The target is a cytidylate kinase family protein from a Candidatus Aenigmatarchaeota archaeon, possibly just one domain of it. The site is a helical surface with neighbouring strands, where acidic and hydrophobic side chains lie close together.

Target sequence: MAVIVVSGMPGAGSSTVASLLAKRLNLRHFSAGDFFKKKAVESGVKEGETRRATEFLLTERGSRKDFHVDIDDLQRELAKAGNIVIDGKLSIRLLSGLYDVSVWLKAPDDVRARRISGRDGIPEKEALKAVKERDRIERQSFLRIYGFDTFSQENEAGIVVDTSDMTPEEIVNLIVKKMKESNKKGW

The starting binder was a 120-residue nanobody: QVQLQESGGGLVQPGGSLRLSCAASGSISSFANVGWYRQAPGKQREQVATIYVVGITDYADSVKGRFTISRDNAKNTVYLQMNSLKPEDTAVYYCNARPFLSGGGLRESWGQGTQVTVSS

This is the structural model for those sequences.
């Protein structure tokens, strides 16, 4: 029964990579971030356009422990059921002892800023400010709620990937290669 | 408090099929998961199949490939299709609905059970 966990910096592609990895390995996929956004909509956050998960974290409802407790417990139940790839910003720490493989995806601030600049049509300098502010807000919110820095999970991950200049497929290929190199029985 | 009512049990020959239904008096989508458990005489109750609110399913090893759990949220009903039944599947089958840990005013609910007997 295989359990793989993918976490990473905002904008590093964790959900896309986790989805492709699950497909490649014929595993199921659960995204904690997607579920969090769904709970936000159900509790009255408007729009499909979403407010980004960051915006929801700033609201009283998004910071309440009961939302996070439910999402965290669901992740643990699914990990115990097995044959799954789980992605989430806190999943490496929260699911410690419940997974066979952990992956941290990262990218430098300037790389993430260029991705946002191209996507949103704003100057790179402004995108860099937005990336840094998003990181700060999310890290501070999760530190307050959970008592640890989300970026410190890099030190706990078995596989760390810098996603600069890589396609999702290339990232998945690298993850699979590293899984085989780590003497993974049964991969 | 949500009430659960099982139906569809009975006597069937080995290799046969049955379909169990669990009708809920309220919204099953408000629970973290809904599922089927079974208890044979002299044994502990064991998980058979679970469907999570997000649609992911989980099965006991002894029933994988033979049993399928599904749901109809509009009818607030969960189903267990049981194929290739074996004498060891003989048990009382219970429907269960488990709330999220925060609960939101919901409590774990169990049905009264329905007997499944597989015998020649």
């Amino acid at each position: 029964m295989a359990v793989i966990v993918v976490s990473g910096m905002p904008g590093a592609g964790s959900s896309t990579v986790a989805s492709l990895l699950a497909k490649r390995l014929n595993l199921r996929h659960f995204s904690a971030g997607d579920f969090f956004k769904k709970k936000a909509v159900e509790s009255g956050v408007k729009e499909g356009e979403t407010r980004r998960a960051t915006e929801f974290l700033l609201t009283e409802r998004g910071s309440r422990k009961d939302f996070h407790v439910d999402i965290d417990d669901l992740q643990r139940e699914l990990a115990k059921a097995g044959n799954i790839v789980i992605d989430g910003k806190l999943s490496i720490r929260l699911l410690s002892g419940l997974y066979d493989v952990s992956v941290w995806l990262k990218a430098p601030d300037d790389v993430r800023a260029r991705r946002i600049s191209g996507r949103d049509g704003i100057p790179e300098k402004e995108a860099l400010k937005a990336v840094k502010e998003r990181d700060r807000i999310e890290r501070q919110s999760f530190l307050r709620i959970y008592g640890f820095d989300t970026f410190s999970q890099e030190n706990e991950a078995g596989i760390v990937v810098d996603t600069s200049d890589m396609t999702p497929e290339e990232i998945v290929n690298l993850i699979v290669k590293k899984m085989k190199e780590s003497n993974k029985k049964g991969w | 408090q949500v009430q659960l009512q099982e139906s569809g049990g009975g006597l069937v020959q080995p290799g046969g099929s049955l379909r169990l239904s669990c009708a809920a008096s309220g919204s099953i989508s408000s629970f973290a998961n809904v599922g089927w458990y079974r208890q044979a005489p002299g044994k502990q109750r064991e998980q058979v199949a679970t469907i999570y609110v997000v649609g992911i399913t989980d099965y006991a090893d002894s029933v994988k490939g033979r049993f399928t759990i599904s749901r109809d949220n509009a009818k607030n009903t969960v189903y267990l299709q049981m194929n290739s039944l074996k004498p060891e599947d003989t048990a009382v089958y219970y429907c269960n609905a488990r709330p999220f840990l925060s609960g939101g005013g919901l409590r774990e609910s169990w049905g009264q059970g329905t007997q499944v007997t597989v015998s020649s």

Numbering runs sequentially along each chain rather than following an antibody scheme. Nothing was measured here: all structures and outcomes are computed predictions.

Round 1 combined F100E, L101I and S102D in the binder's CDR3. F100 had touched the target's F35 and D70, L101 lay against V69 and D73 with a backbone hydrogen bond to D70, and S102 touched D66 and hydrogen-bonded to D70. The combination was predicted to be strongly affinity-reducing. No reliable pose emerged. Two new carboxylates facing an acidic helix probably caused repulsion, though the individual effects could not be separated.

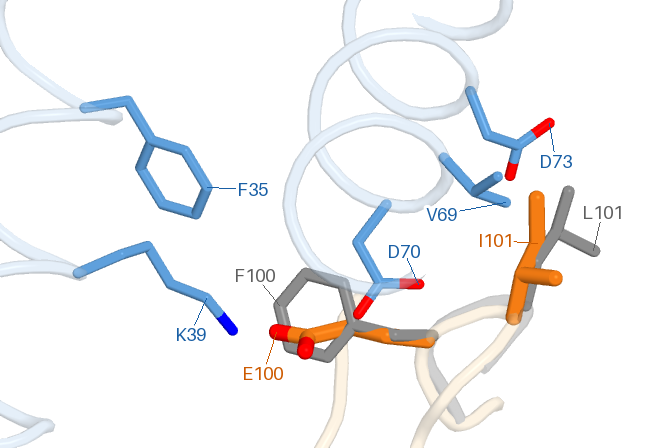
L101I and F100E laid onto the earlier pose near target F35, V69, D70 and D73, with old side chains gray, new ones orange and target residues blue. Dashes in these pictures mark polar contacts in a single prediction; some don't hold up in repeat predictions, and the text doesn't count them.

Round 2 tried V54L in CDR2, where valine rested against the target's F30 and F35. Affinity was estimated to be far lower than the baseline's. The model could not place the binder with confidence, perhaps because the longer leucine did not fit against those rings.

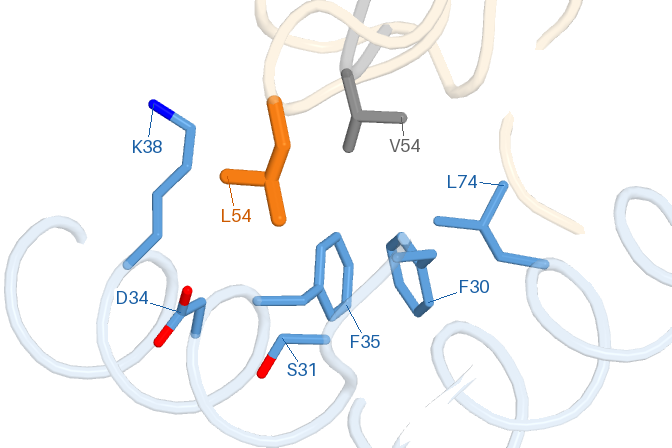
V54L with target F30, F35 and nearby residues.

Round 3 brought together Y52D in CDR2 with F100L and L101S. Y52 had covered the target's L74, E77 and L78, while F100 met F35 and D70, and L101 met V69, D70 and D73. The modelled interface was plausibly much less stable, and its geometry was uncertain. Shrinking three side chains presumably gave up buried surface, and the aspartate may also have repelled E77.

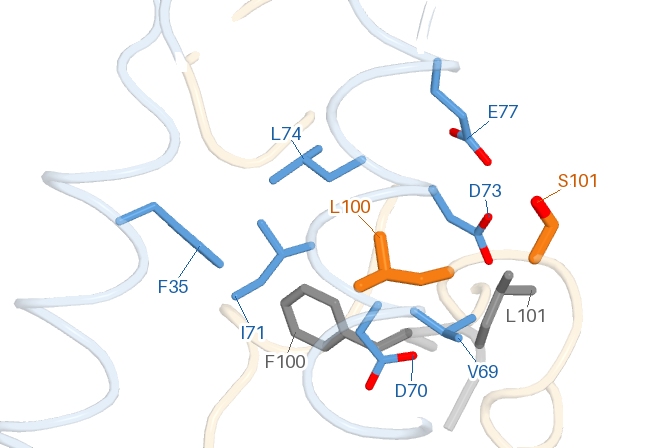
F100L and L101S near target F35, V69, D70 and D73.

Round 4 tested L101E alone, replacing the leucine that lay on the target's V69 and D73 and bonded to D70 through its backbone. Predicted affinity stood far below the baseline's. There was no trustworthy pose to inspect, but a negative charge between D70 and D73 was a likely cause.

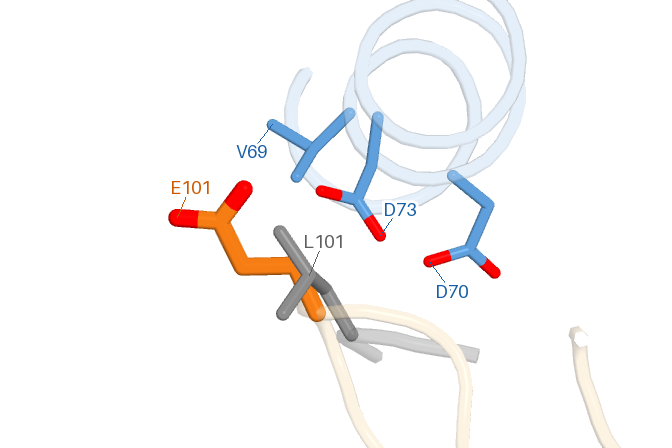
L101E beside target V69, D70 and D73.

Round 5 introduced N33R in CDR1, where asparagine had hydrogen-bonded to the target's E77. The predicted interaction strengthened. Arginine formed a salt bridge with the same glutamate, presumably adding charge attraction to an existing polar contact. N33R was carried into the baseline.

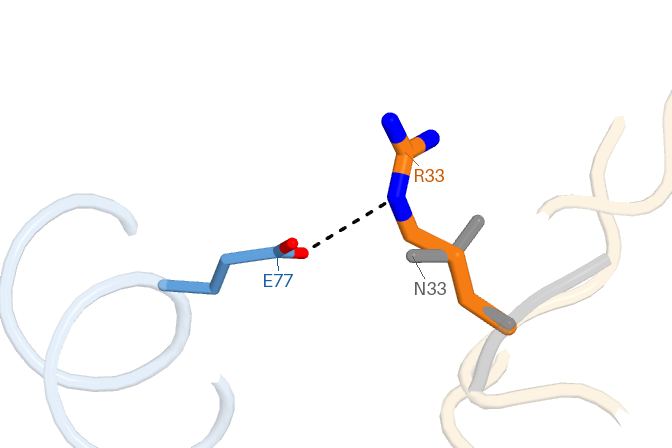
N33R beside target E77.

Round 6 applied V54L to this new baseline, with the valine still against the target's F30 and F35. It was computed to be a strongly affinity-reducing change, again without a dependable pose. The same result in two backgrounds suggested that the spot suited valine's compact, branched shape.

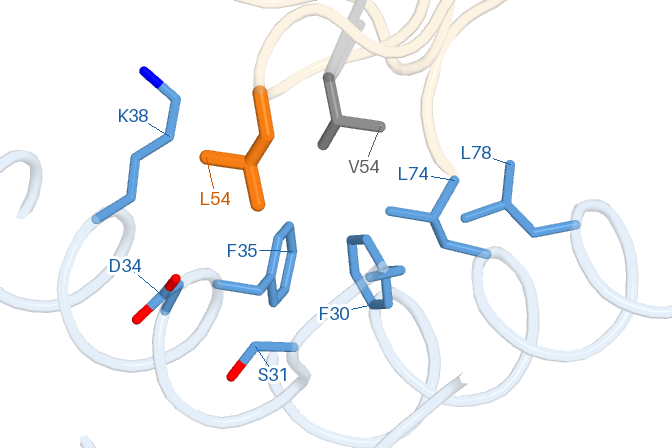
V54L among target F30, F35, L74 and L78.

Round 7 combined Y52F with R98K and L101R in CDR3. In the baseline, Y52 touched the target's E77 and L78, R98 formed salt bridges with D73 and E77, and L101 contacted V69, D70 and D73. The variant's affinity was estimated to be higher than the baseline's, and all three replacements were kept. F52 preserved the tyrosine's contacts, while K98 only grazed E77. R101 stayed against V69 and formed a salt bridge with D73, although the backbone bond to D70 was gone. Arginine's hydrocarbon stem and positive tip plausibly suited that mixed surface, but no replacement could be credited individually.

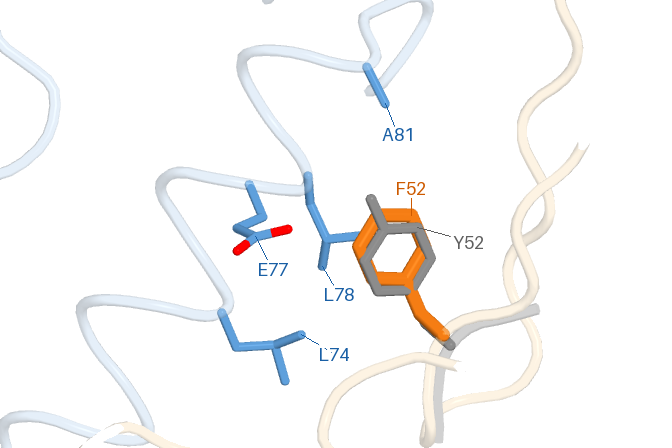
Y52F near target L74, E77, L78 and A81.

Round 8 tried F52E, F100Y and R101T. F52 had sat on the target's E77 and L78, F100 on F35 and D70, and R101 on V69 while pairing with D73. The predicted interface was plausibly far less stable, and the binder's placement was unresolved. An acid beside E77 and the removal of the charge facing D73 were both reasonable suspects.

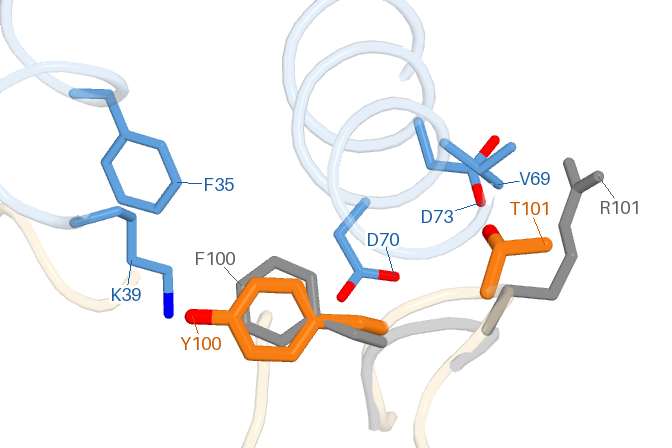
F100Y and R101T laid onto the earlier pose near target F35, V69, D70 and D73.

Round 9 made the replacements F52V, I56Y and K98N. F52 had contacted the target's E77 and L78, I56 in CDR2 lay against R28 and L78, and K98 brushed E77. Computed affinity stood well below the baseline's, with no convincing pose. Losing a ring at 52, crowding at 56 or removing a positive charge could each have contributed.

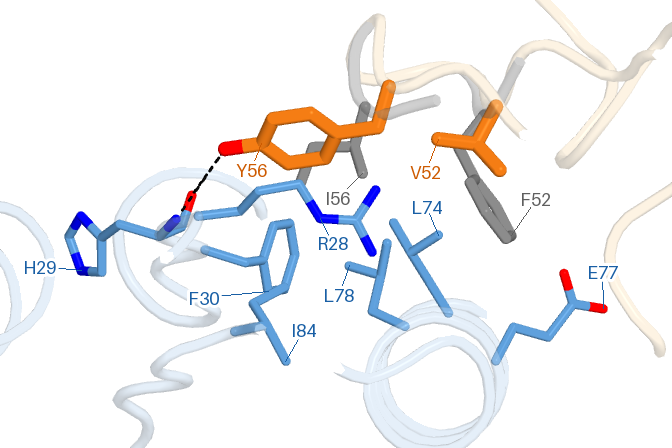
I56Y and F52V near target R28, F30, E77 and L78.

Round 10 tested D58I in CDR2, where aspartate touched the target's A81. The modelled interaction weakened sharply. Isoleucine still touched A81, so the contacts did not explain the drop.

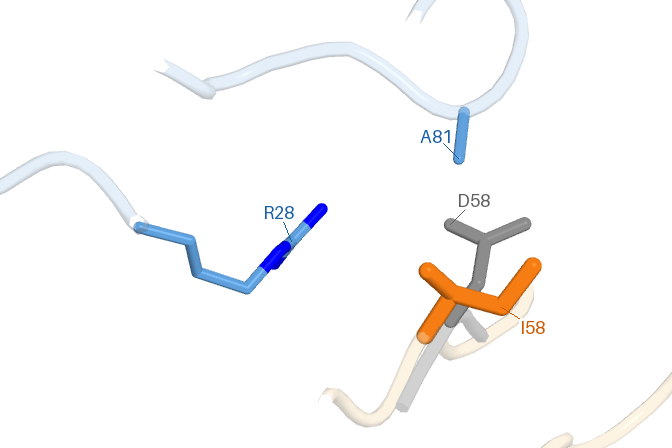
D58I with target R28 and A81.

Round 11 tried I56V, shortening the side chain that rested on the target's R28 and L78. This was predicted to be a strongly affinity-reducing change. Valine retained both partners. One carbon fewer may have loosened the fit, but the contacts did not account for so large an effect.

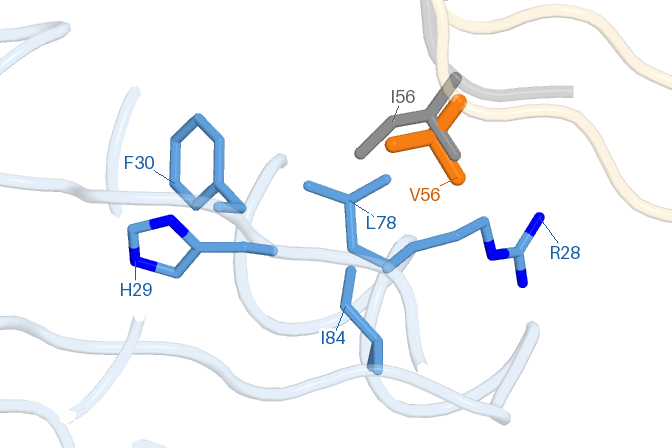
I56V near target R28, F30, L78 and I84.

Round 12 introduced S102N. The serine had touched the target's D66, hydrogen-bonded to its backbone, and bonded to D70 through both backbone and side chain. Estimated affinity was lower than the baseline's. Asparagine kept the D66 contact and the backbone bond to D70 but lost the other hydrogen bonds, suggesting that the small hydroxyl was better placed. Contacts gained elsewhere, binder F52 with A81 and R101 with D73, did not compensate.

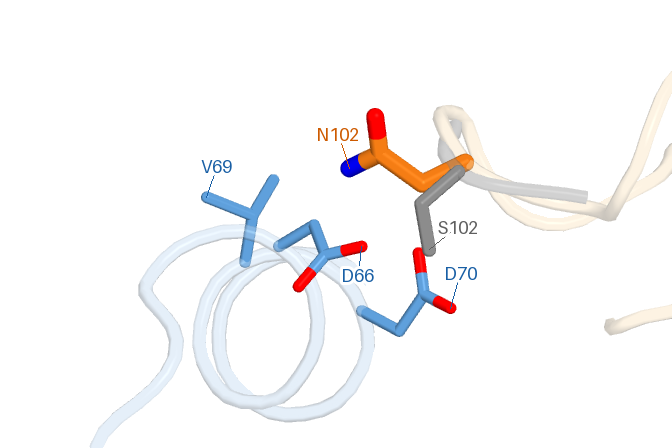
S102N beside target D66, V69 and D70.

Round 13 tried R33Y, replacing the arginine that paired with the target's E77. The modelled interface was plausibly less stable. Tyrosine hardly reached E77, although binder F52 picked up A81. With round 5, this pointed to the value of a positive charge at 33.

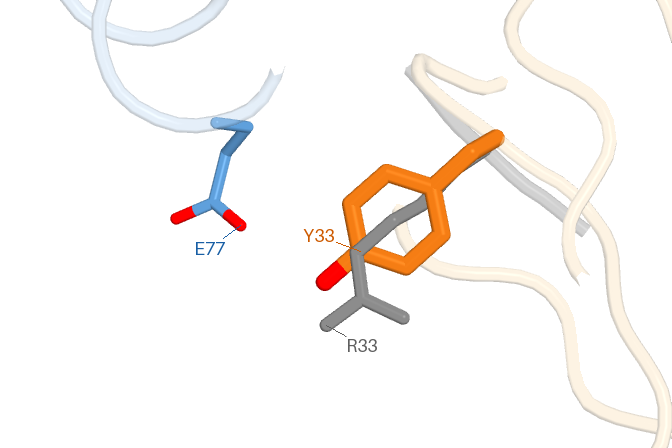
R33Y beside target E77.

Round 14 tested A32L in CDR1, where alanine had no lasting contact with the target. Predicted affinity stood above the baseline's, and the replacement was retained. Leucine reached the target's D73, L74 and E77, while binder F52 gained A81 and V53 gained L74. It probably filled unused space over L74 and the nonpolar parts of the neighbouring acids.

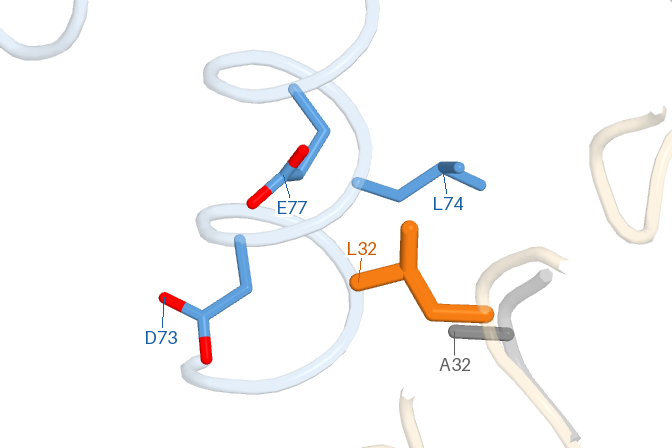
A32L with target D73, L74 and E77.

Round 15 made F100Q, at a phenylalanine that now touched only the target's D70. The computed interaction weakened. Glutamine kept that contact and added a hydrogen bond to the target's K39, and binder F52 gained L74. The ring may have offered shape or loop support that an extra hydrogen bond could not replace.

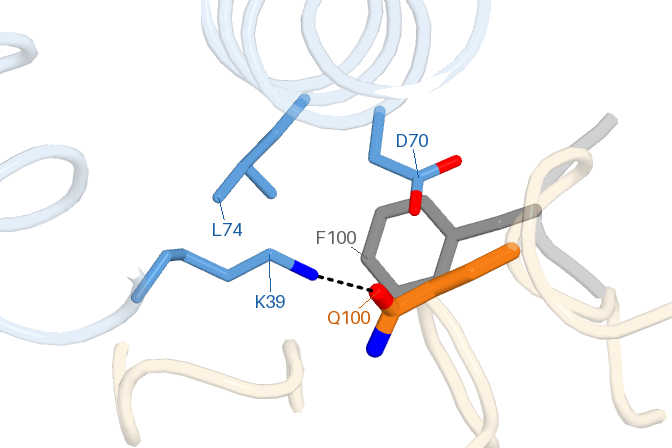
F100Q near target K39, D70 and L74.

Round 16 combined L32Q, R33Y and F100Y. L32 had covered the target's D73, L74 and E77, R33 paired with E77, and F100 touched D70. The set was predicted to be strongly affinity-reducing. Q32 only skimmed the leucine's partners, Y33 lay against E77 without a salt bridge, and Y100 stayed on D70. The two CDR1 losses were the likeliest cause, though only R33Y had been tested alone.

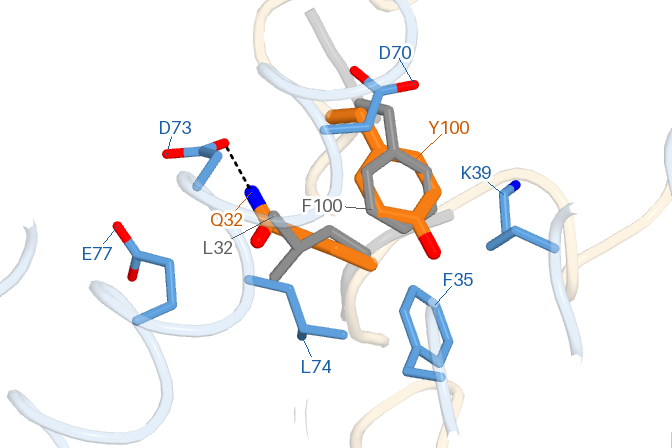
L32Q and F100Y near target F35, D70, D73, L74 and E77.

The best design overall was the round 14 baseline, carrying A32L, N33R, Y52F, R98K and L101R: QVQLQESGGGLVQPGGSLRLSCAASGSISSFLRVGWYRQAPGKQREQVATIFVVGITDYADSVKGRFTISRDNAKNTVYLQMNSLKPEDTAVYYCNAKPFRSGGGLRESWGQGTQVTVSS

Its predicted binding was far better than the starting nanobody's, with a confidently modelled interface. In that model binder K98 also formed a salt bridge with the target's E77, while binder R101 sat near the like-charged target R76, a possible liability.

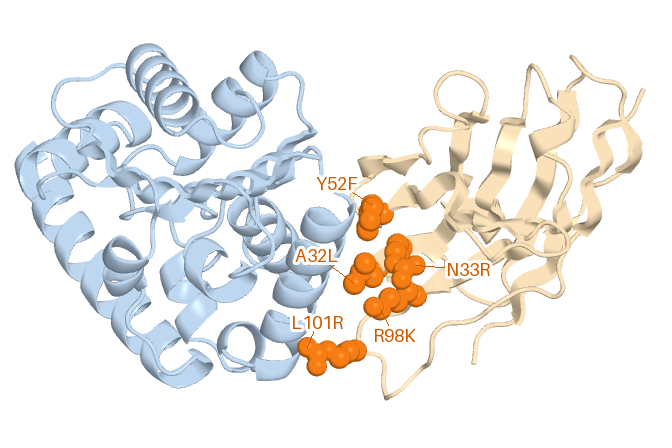
The final complex, with the target pale blue, the binder pale orange and side chains that differ from the start as orange spheres.

For this target, the predictions favor positive side chains facing the acidic helix: binder R33 and K98 at E77, and R101 at D73, although 98 and 101 were adopted only as part of a group. They favor closely fitted hydrophobic residues alongside, with binder L32 over L74, an aromatic ring at 52 over L78, V54 against F30 and F35, and I56 against R28 and L78, next to the backbone bond from T57 to R28. Around the target's D70 they prefer phenylalanine at binder 100 and a small hydrogen-bonding serine at 102. Aspartate at 58 is worth keeping, even without a clear explanation.

The predictions argue against new acids facing the helix, especially at 101, and against lengthening V54, shortening I56 or giving up the charge at 33.